User: My target is putative cytochrome b5 B11H24.095 from Neurospora crassa. Where does my 82-residue minibinder sit on it?

Target: MSQTFTKSQVAEHKDDKSMYIIIDDGVYDITNFLDDHPGGAKILKRMAGKDATKSFWKYHGKSVLEKYGTKLKVGTLAEAAKL

Starting binder: SEEEEDLAILVFILWAIRDKIKELLSPAEARIFDKMFEADIAEITRIFEEEGEVEKALKKAEKAFKKYRRILEEAKERAKNQ

Modelled complex:
Amino acid sequence: MSQTFTKSQVAEHKDDKSMYIIIDDGVYDITNFLDDHPGGAKILKRMAGKDATKSFWKYHGKSVLEKYGTKLKVGTLAEAAKL
Amino acid sequence: SEEEEDLAILVFILWAIRDKIKELLSPAEARIFDKMFEADIAEITRIFEEEGEVEKALKKAEKAFKKYRRILEEAKERAKNQ
Repeated sequence: MSQTFTKSQVAEHKDDKSMYIIIDDGVYDITNFLDDHPGGAKILKRMAGKDATKSFWKYHGKSVLEKYGTKLKVGTLAEAAKL
Repeated sequence: SEEEEDLAILVFILWAIRDKIKELLSPAEARIFDKMFEADIAEITRIFEEEGEVEKALKKAEKAFKKYRRILEEAKERAKNQ
């Protein structure tokens, strides 16, 4: 959890080699998750490189963070580290 | 679109819930659940990819989500009583 990203840097991670999403100020690598969970991969890719915060909490995604949060987290947004 | 983003995140959440449910079920129960889950995901995917009906796919995903949350809560209660 020591690395910071800008939103532009996260947006670069939107293809099969590397896919990130943003939830709140956290940046999450979902690349291996997609490999392990093959159903609906094309649908899941629609969020790659994007801020998923609104949709994530709309659907009560707490259980995802409880199970996968530490495992998938690769850093935080740089803007969140500032005022 | 917002609906596509909602659908994508909901599918992500469905997979995570599936993984949690399987941790709590017996092997026999897990096999039954997985068949249902695979059928649900396949139908959601078909509606999105073949029909192009994002809202319809999202409604299907929302119904599956409600069903799986109930299954997860039931499985947690059974595990607590063991």

Reply: Its first helix lies along a hydrophobic surface including the target's Phe33, Ile43, Leu44, Met47, Phe56 and Val64, bordered by lysines and Arg46. Its second and third helices add flanking contacts. All structures and effects here are computed rather than measured, each effect resting on a model's assessment of the interface.

User: Binder Ile9 touches target Met47, Ala52, Ser55 and Phe56. Does p.Ile9Met make a better or a worse binder?

Reply: A better one, by prediction, so it becomes the template, the design that mutants build on. Met9 keeps those contacts except Ala52. Its flexible, unbranched chain may fit this hydrophobic patch more comfortably.

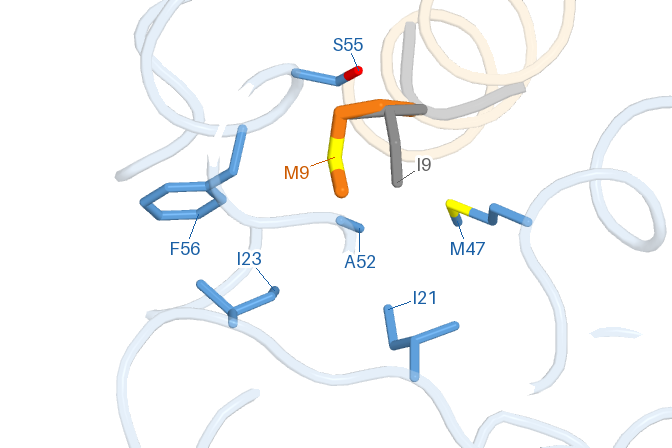
p.Ile9Met near target Met47 and Phe56, with the old side chain gray, the new one orange and target residues blue. Dashes in these pictures mark polar contacts in a single prediction; a bond that most other predictions lack is treated as absent in the text.

User: Binder Met9 touches target Met47, Ser55 and Phe56, while Ile17 grazes target Ser63, and Thr45 target Gly40 and Ile43. Is p.Met9Ile + p.Ile17Leu + p.Thr45Asp neutral for binding?

Reply: No, it is predicted to be detrimental. Ile9 regains target Ala52, Leu17 stays peripheral, and Asp45 hydrogen-bonds to target Gly40's backbone. Binder Glu5 loses its salt bridge to target Lys50. Undoing the methionine probably contributes.

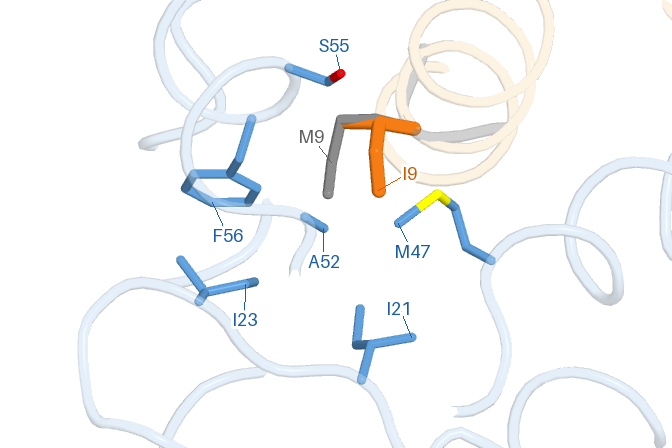
p.Met9Ile near target Met47, Ala52 and Phe56.

User: Binder Glu4 pairs with target Arg46, Met9 meets target Phe56, and Trp15 contacts target Phe33, His37 and Gly39. Does p.Glu4Gln + p.Met9Tyr + p.Trp15Tyr bind more tightly than the template?

Reply: No, far less tightly in the model. Gln4 loses the salt bridge, Tyr9 trades target Phe56 for Ala52, and Tyr15 hydrogen-bonds to the target backbone at Gly40 instead of Gly39. Lost charge pairing or a poorly accommodated hydroxyl could be responsible.

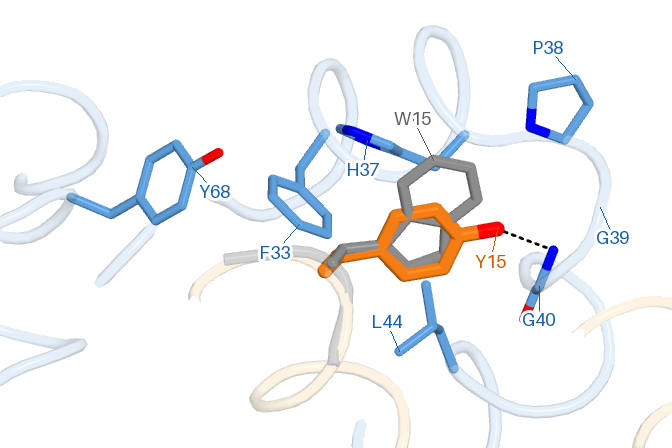
p.Trp15Tyr near target Phe33, His37, Gly39 and Gly40.

User: Binder Ile13 touches target Tyr59, Gly61 and Val64; Ala16, target Ser63, Val64 and Tyr68; and Leu58 skims target Tyr59. What does p.Ile13Phe + p.Ala16His + p.Leu58Met do to the complex's strength?

Reply: It is predicted to weaken it. Phe13 adds target Phe56, His16 hydrogen-bonds to target Tyr68, and Met58 rests against target Tyr59. These gains don't explain the decline, though larger residues might unsettle the helix.

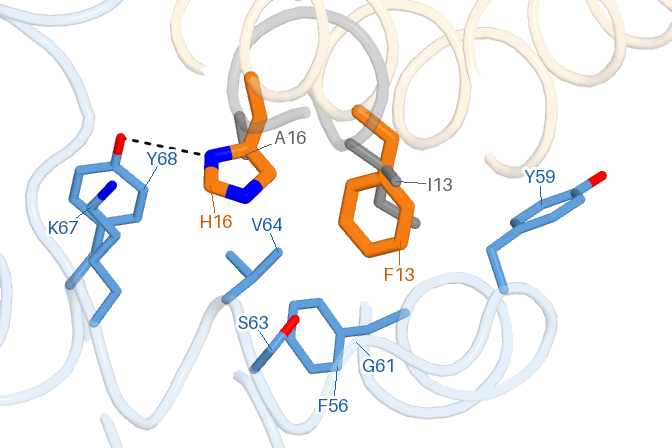
p.Ile13Phe + p.Ala16His near target Phe56, Val64 and Tyr68.

User: Binder Glu5 pairs with target Lys50, while Ile44 and Thr45 only brush target Ile43. Is p.Glu5Gln + p.Ile44Phe + p.Thr45Trp a better or a worse binder?

Reply: A worse one, as modelled. Gln5 loses the salt bridge, Phe44 finds no lasting contact, and Trp45 meets target Lys42 and Ile43. Binder Trp15 also loses its hydrogen bond to target Gly39, so polar losses may outweigh the added packing.

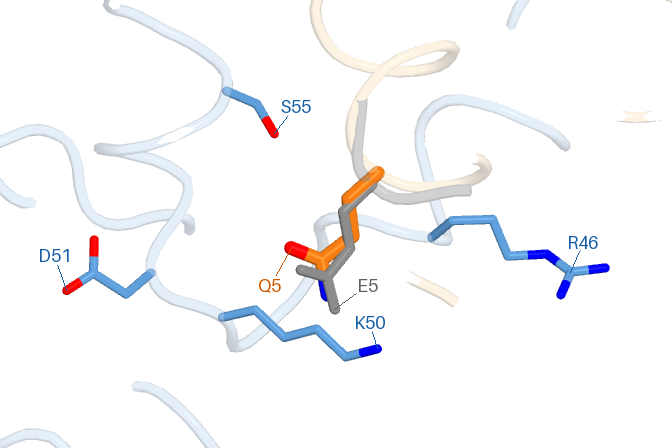
p.Glu5Gln near target Arg46 and Lys50.

User: Binder Leu7 and Val11 touch target Ile43, Val11 also reaches target Leu44, and Trp15 covers target Phe33, His37 and Gly39. Is p.Leu7Gln + p.Val11Leu + p.Trp15His neutral?

Reply: No, the computed effect is detrimental. Gln7 keeps its contact and Leu11 adds target Gly40. His15 still hydrogen-bonds to target Gly39 but no longer packs against it. A smaller ring and a polar glutamine plausibly provide less hydrophobic cover.

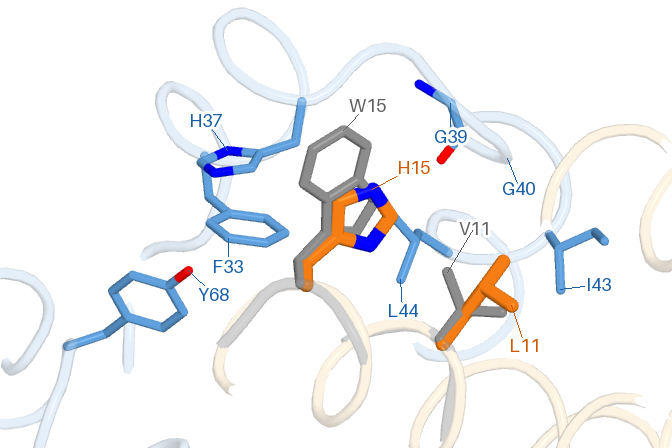
p.Val11Leu + p.Trp15His near target Phe33, Gly39 and Ile43.

User: Binder Asp6 bonds with target Ser55 and Lys58, Val11 touches target Ile43 and Leu44, and Ile13 touches target Tyr59, Gly61 and Val64. Does p.Asp6Thr + p.Val11Tyr + p.Ile13Asn bind more tightly than the template?

Reply: No, predicted binding is far weaker. Thr6 hydrogen-bonds to target Lys58 without a salt bridge, Tyr11 leaves target Leu44 for Gly39 and Gly40, and Asn13 retains only target Val64. Losing charge pairing and hydrophobic packing together is a likely cause.

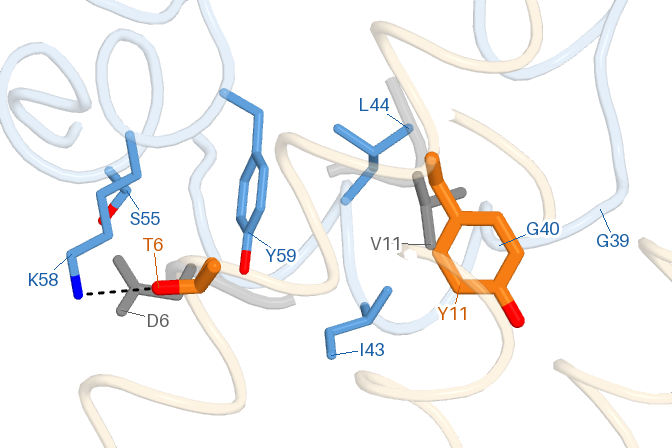
p.Asp6Thr + p.Val11Tyr near target Ile43, Leu44 and Lys58.

User: Binder Glu5 and Lys20 pair with target Lys50 and Glu66 respectively, and Trp15 lies against target Phe33, His37 and Gly39. What does p.Glu5Met + p.Trp15Asn + p.Lys20Glu do to the complex?

Reply: It weakens it slightly in the prediction. Both salt bridges go, but Met5 contacts target Met47, Lys50 and Ala52, and Glu20 meets target Lys67. Asn15 preserves the hydrogen bond to target Gly39. That bond and the methionine's packing may cushion the losses.

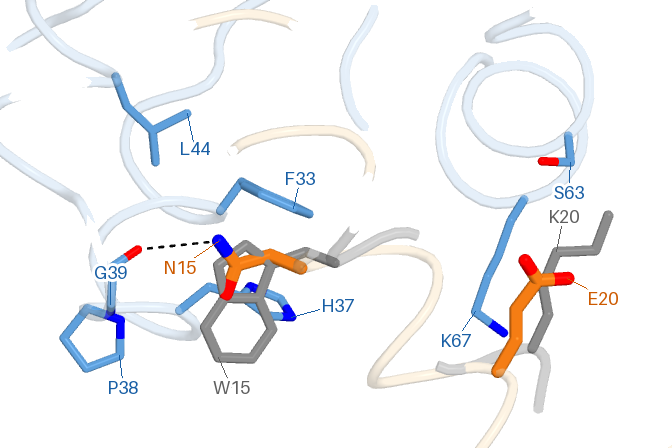
p.Trp15Asn + p.Lys20Glu near target His37, Gly39 and Lys67.

User: Binder Ala16 nestles against target Ser63, Val64 and Tyr68. Does p.Ala16Leu alone make the binder better or worse?

Reply: Worse, by prediction. Leu16 gains target Phe33 but loses Ser63, and contacts shift at the distant start of the binder helix. As with histidine here, extra bulk may alter how the helix sits.

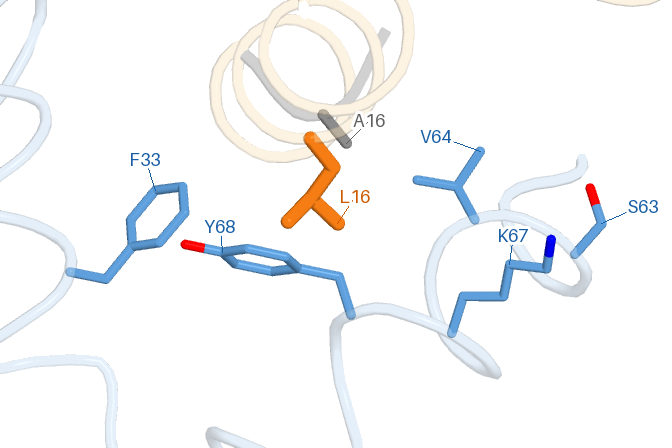
p.Ala16Leu near target Phe33, Val64 and Tyr68.

User: Binder Phe12 reaches target Ile21, Ile30, Phe33, Leu44, Met47, Val64, Tyr68 and Leu72. Is p.Phe12Leu neutral for binding?

Reply: Yes, about neutral as modelled, and the template keeps Phe12. Leu12 retains only target Phe33, Met47 and Val64, which suggests that a smaller hydrophobic residue suffices in this pocket.

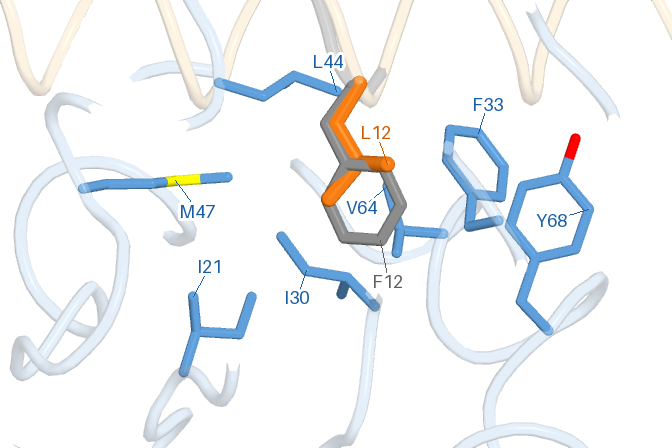
p.Phe12Leu near target Phe33, Met47 and Val64.

User: Binder Phe12 occupies that pocket, Glu5 pairs with target Lys50, and Phe48 touches target Ile43 and Arg46. Does p.Glu5Asp + p.Phe12Leu + p.Phe48Gln bind more tightly than the template?

Reply: No, it is expected to bind less tightly. Asp5 pairs with target Arg46 and Lys50, Leu12 touches target Phe33, Leu44 and Met47, and Gln48 keeps only target Ile43. Since Leu12 alone is tolerated, the other mutations or the combination probably carry the cost.

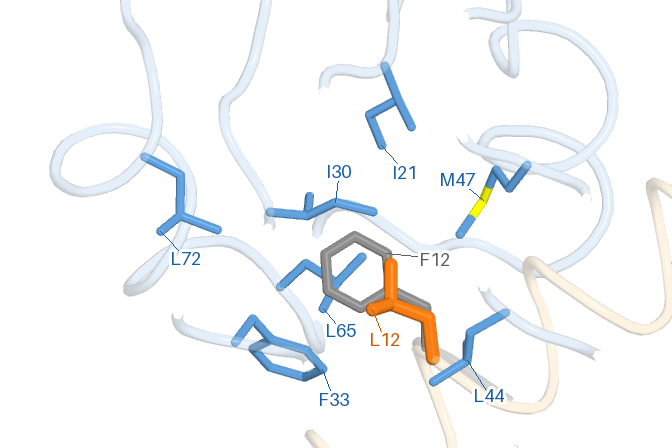
p.Phe12Leu near target Phe33, Leu44 and Met47.

User: Binder Glu4 and Asp6 pair with target Arg46 and Lys58 respectively, and Ile17 grazes target Ser63. What does p.Glu4Asp + p.Asp6Asn + p.Ile17Leu do to the complex's strength?

Reply: It is predicted to strengthen it slightly, and this mutant becomes the template. Asp4 keeps its salt bridge, Asn6 loses its own but still hydrogen-bonds to target Ser55, and Leu17 remains marginal. Binder Ala16 gains contact with target Lys67 and a backbone hydrogen bond to target Tyr68, perhaps reflecting subtly better seating.

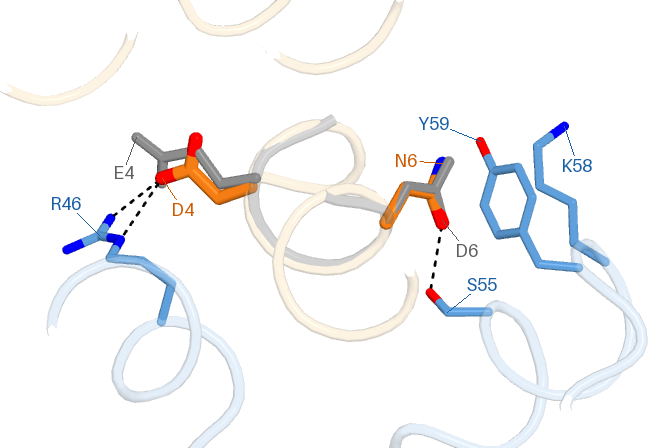
p.Glu4Asp + p.Asp6Asn near target Arg46, Ser55 and Lys58.

User: Binder Met9 still touches target Met47, Ser55 and Phe56. Does p.Met9Phe make a better or a worse binder?

Reply: Neither; predicted binding stays comparable, and Met9 remains. Phe9 adds target Ile23, Ala52 and Val64, while binder Ala16 loses its new contacts, so the effects may cancel.

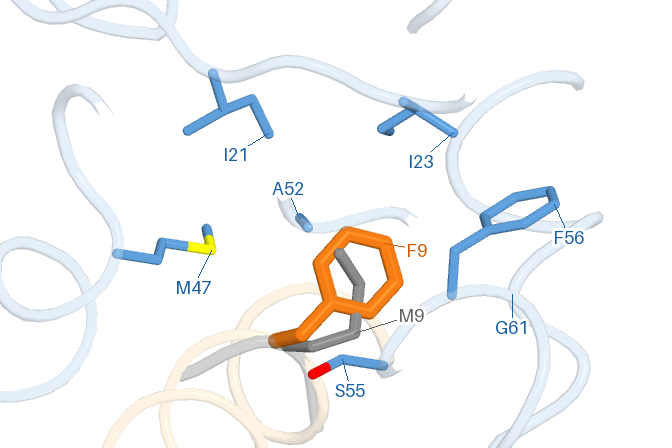
p.Met9Phe near target Ile23, Met47 and Phe56.

User: Binder Asn6 contacts target Ser55, Lys58 and Tyr59, Lys35 has no stable target partner, and Phe65 skims target Tyr59. Is p.Asn6Asp + p.Lys35Arg + p.Phe65Leu neutral?

Reply: No, it is predicted to be beneficial and becomes the template. Asp6 restores the salt bridge to target Lys58, Leu65 settles against target Tyr59, and Arg35 remains unengaged. Binder Arg69 now hydrogen-bonds to the backbone of target Tyr59 and His60. Restored charge and a better-seated third helix may both help, though neither is tested alone.

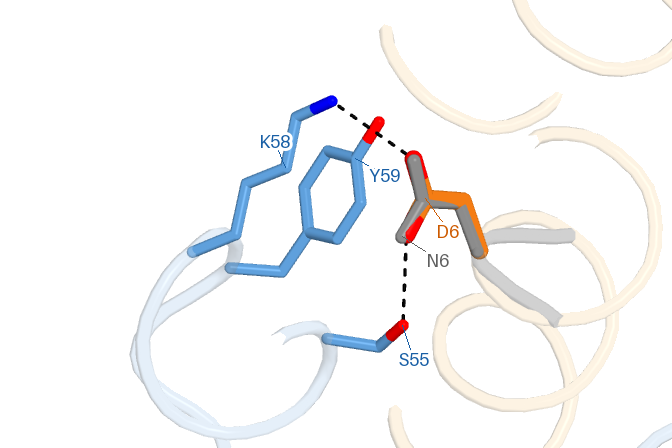
p.Asn6Asp near target Ser55, Lys58 and Tyr59.

User: Which design is best overall?

Reply: This last template, predicted to bind far better than the start. It carries p.Glu4Asp + p.Ile9Met + p.Ile17Leu + p.Lys35Arg + p.Phe65Leu.

Final binder: SEEDEDLAMLVFILWALRDKIKELLSPAEARIFDRMFEADIAEITRIFEEEGEVEKALKKAEKALKKYRRILEEAKERAKNQ

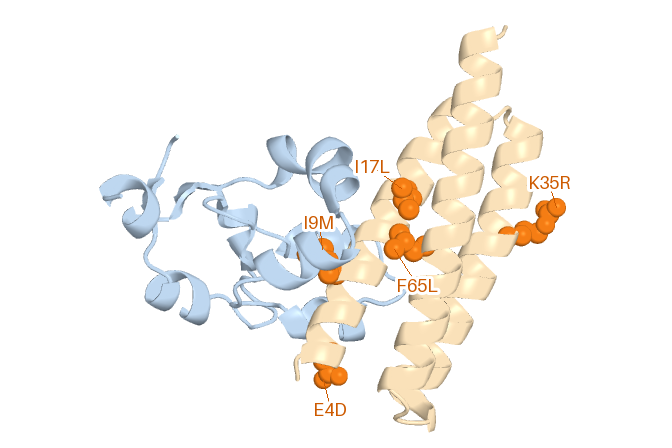
The final complex, with the target pale blue, the binder pale orange and side chains that differ from the start as orange spheres.

User: What does this target want from a binder?

Reply: The predictions favor a helix with a hydrophobic face and an acidic beginning. Single mutations give the firmest lessons: methionine outperforms isoleucine at binder position 9, with phenylalanine comparable to methionine; position 12 accepts phenylalanine or leucine; and position 16 prefers alanine to bulkier leucine.

Combined mutations suggest, less certainly, keeping acidic residues at binder positions 4, 5 and 6, facing target Arg46, Lys50 and Lys58, although Asn6 is tolerated. They also support the binder's hydrophobic Leu7, Val11, Ile13 and Phe48, its Trp15 beside target Gly39, and its Leu65 and Arg69 at target Tyr59. The predictions argue against making the hydrophobic face more polar, crowding position 16, or adding bulk simply to reach more target residues.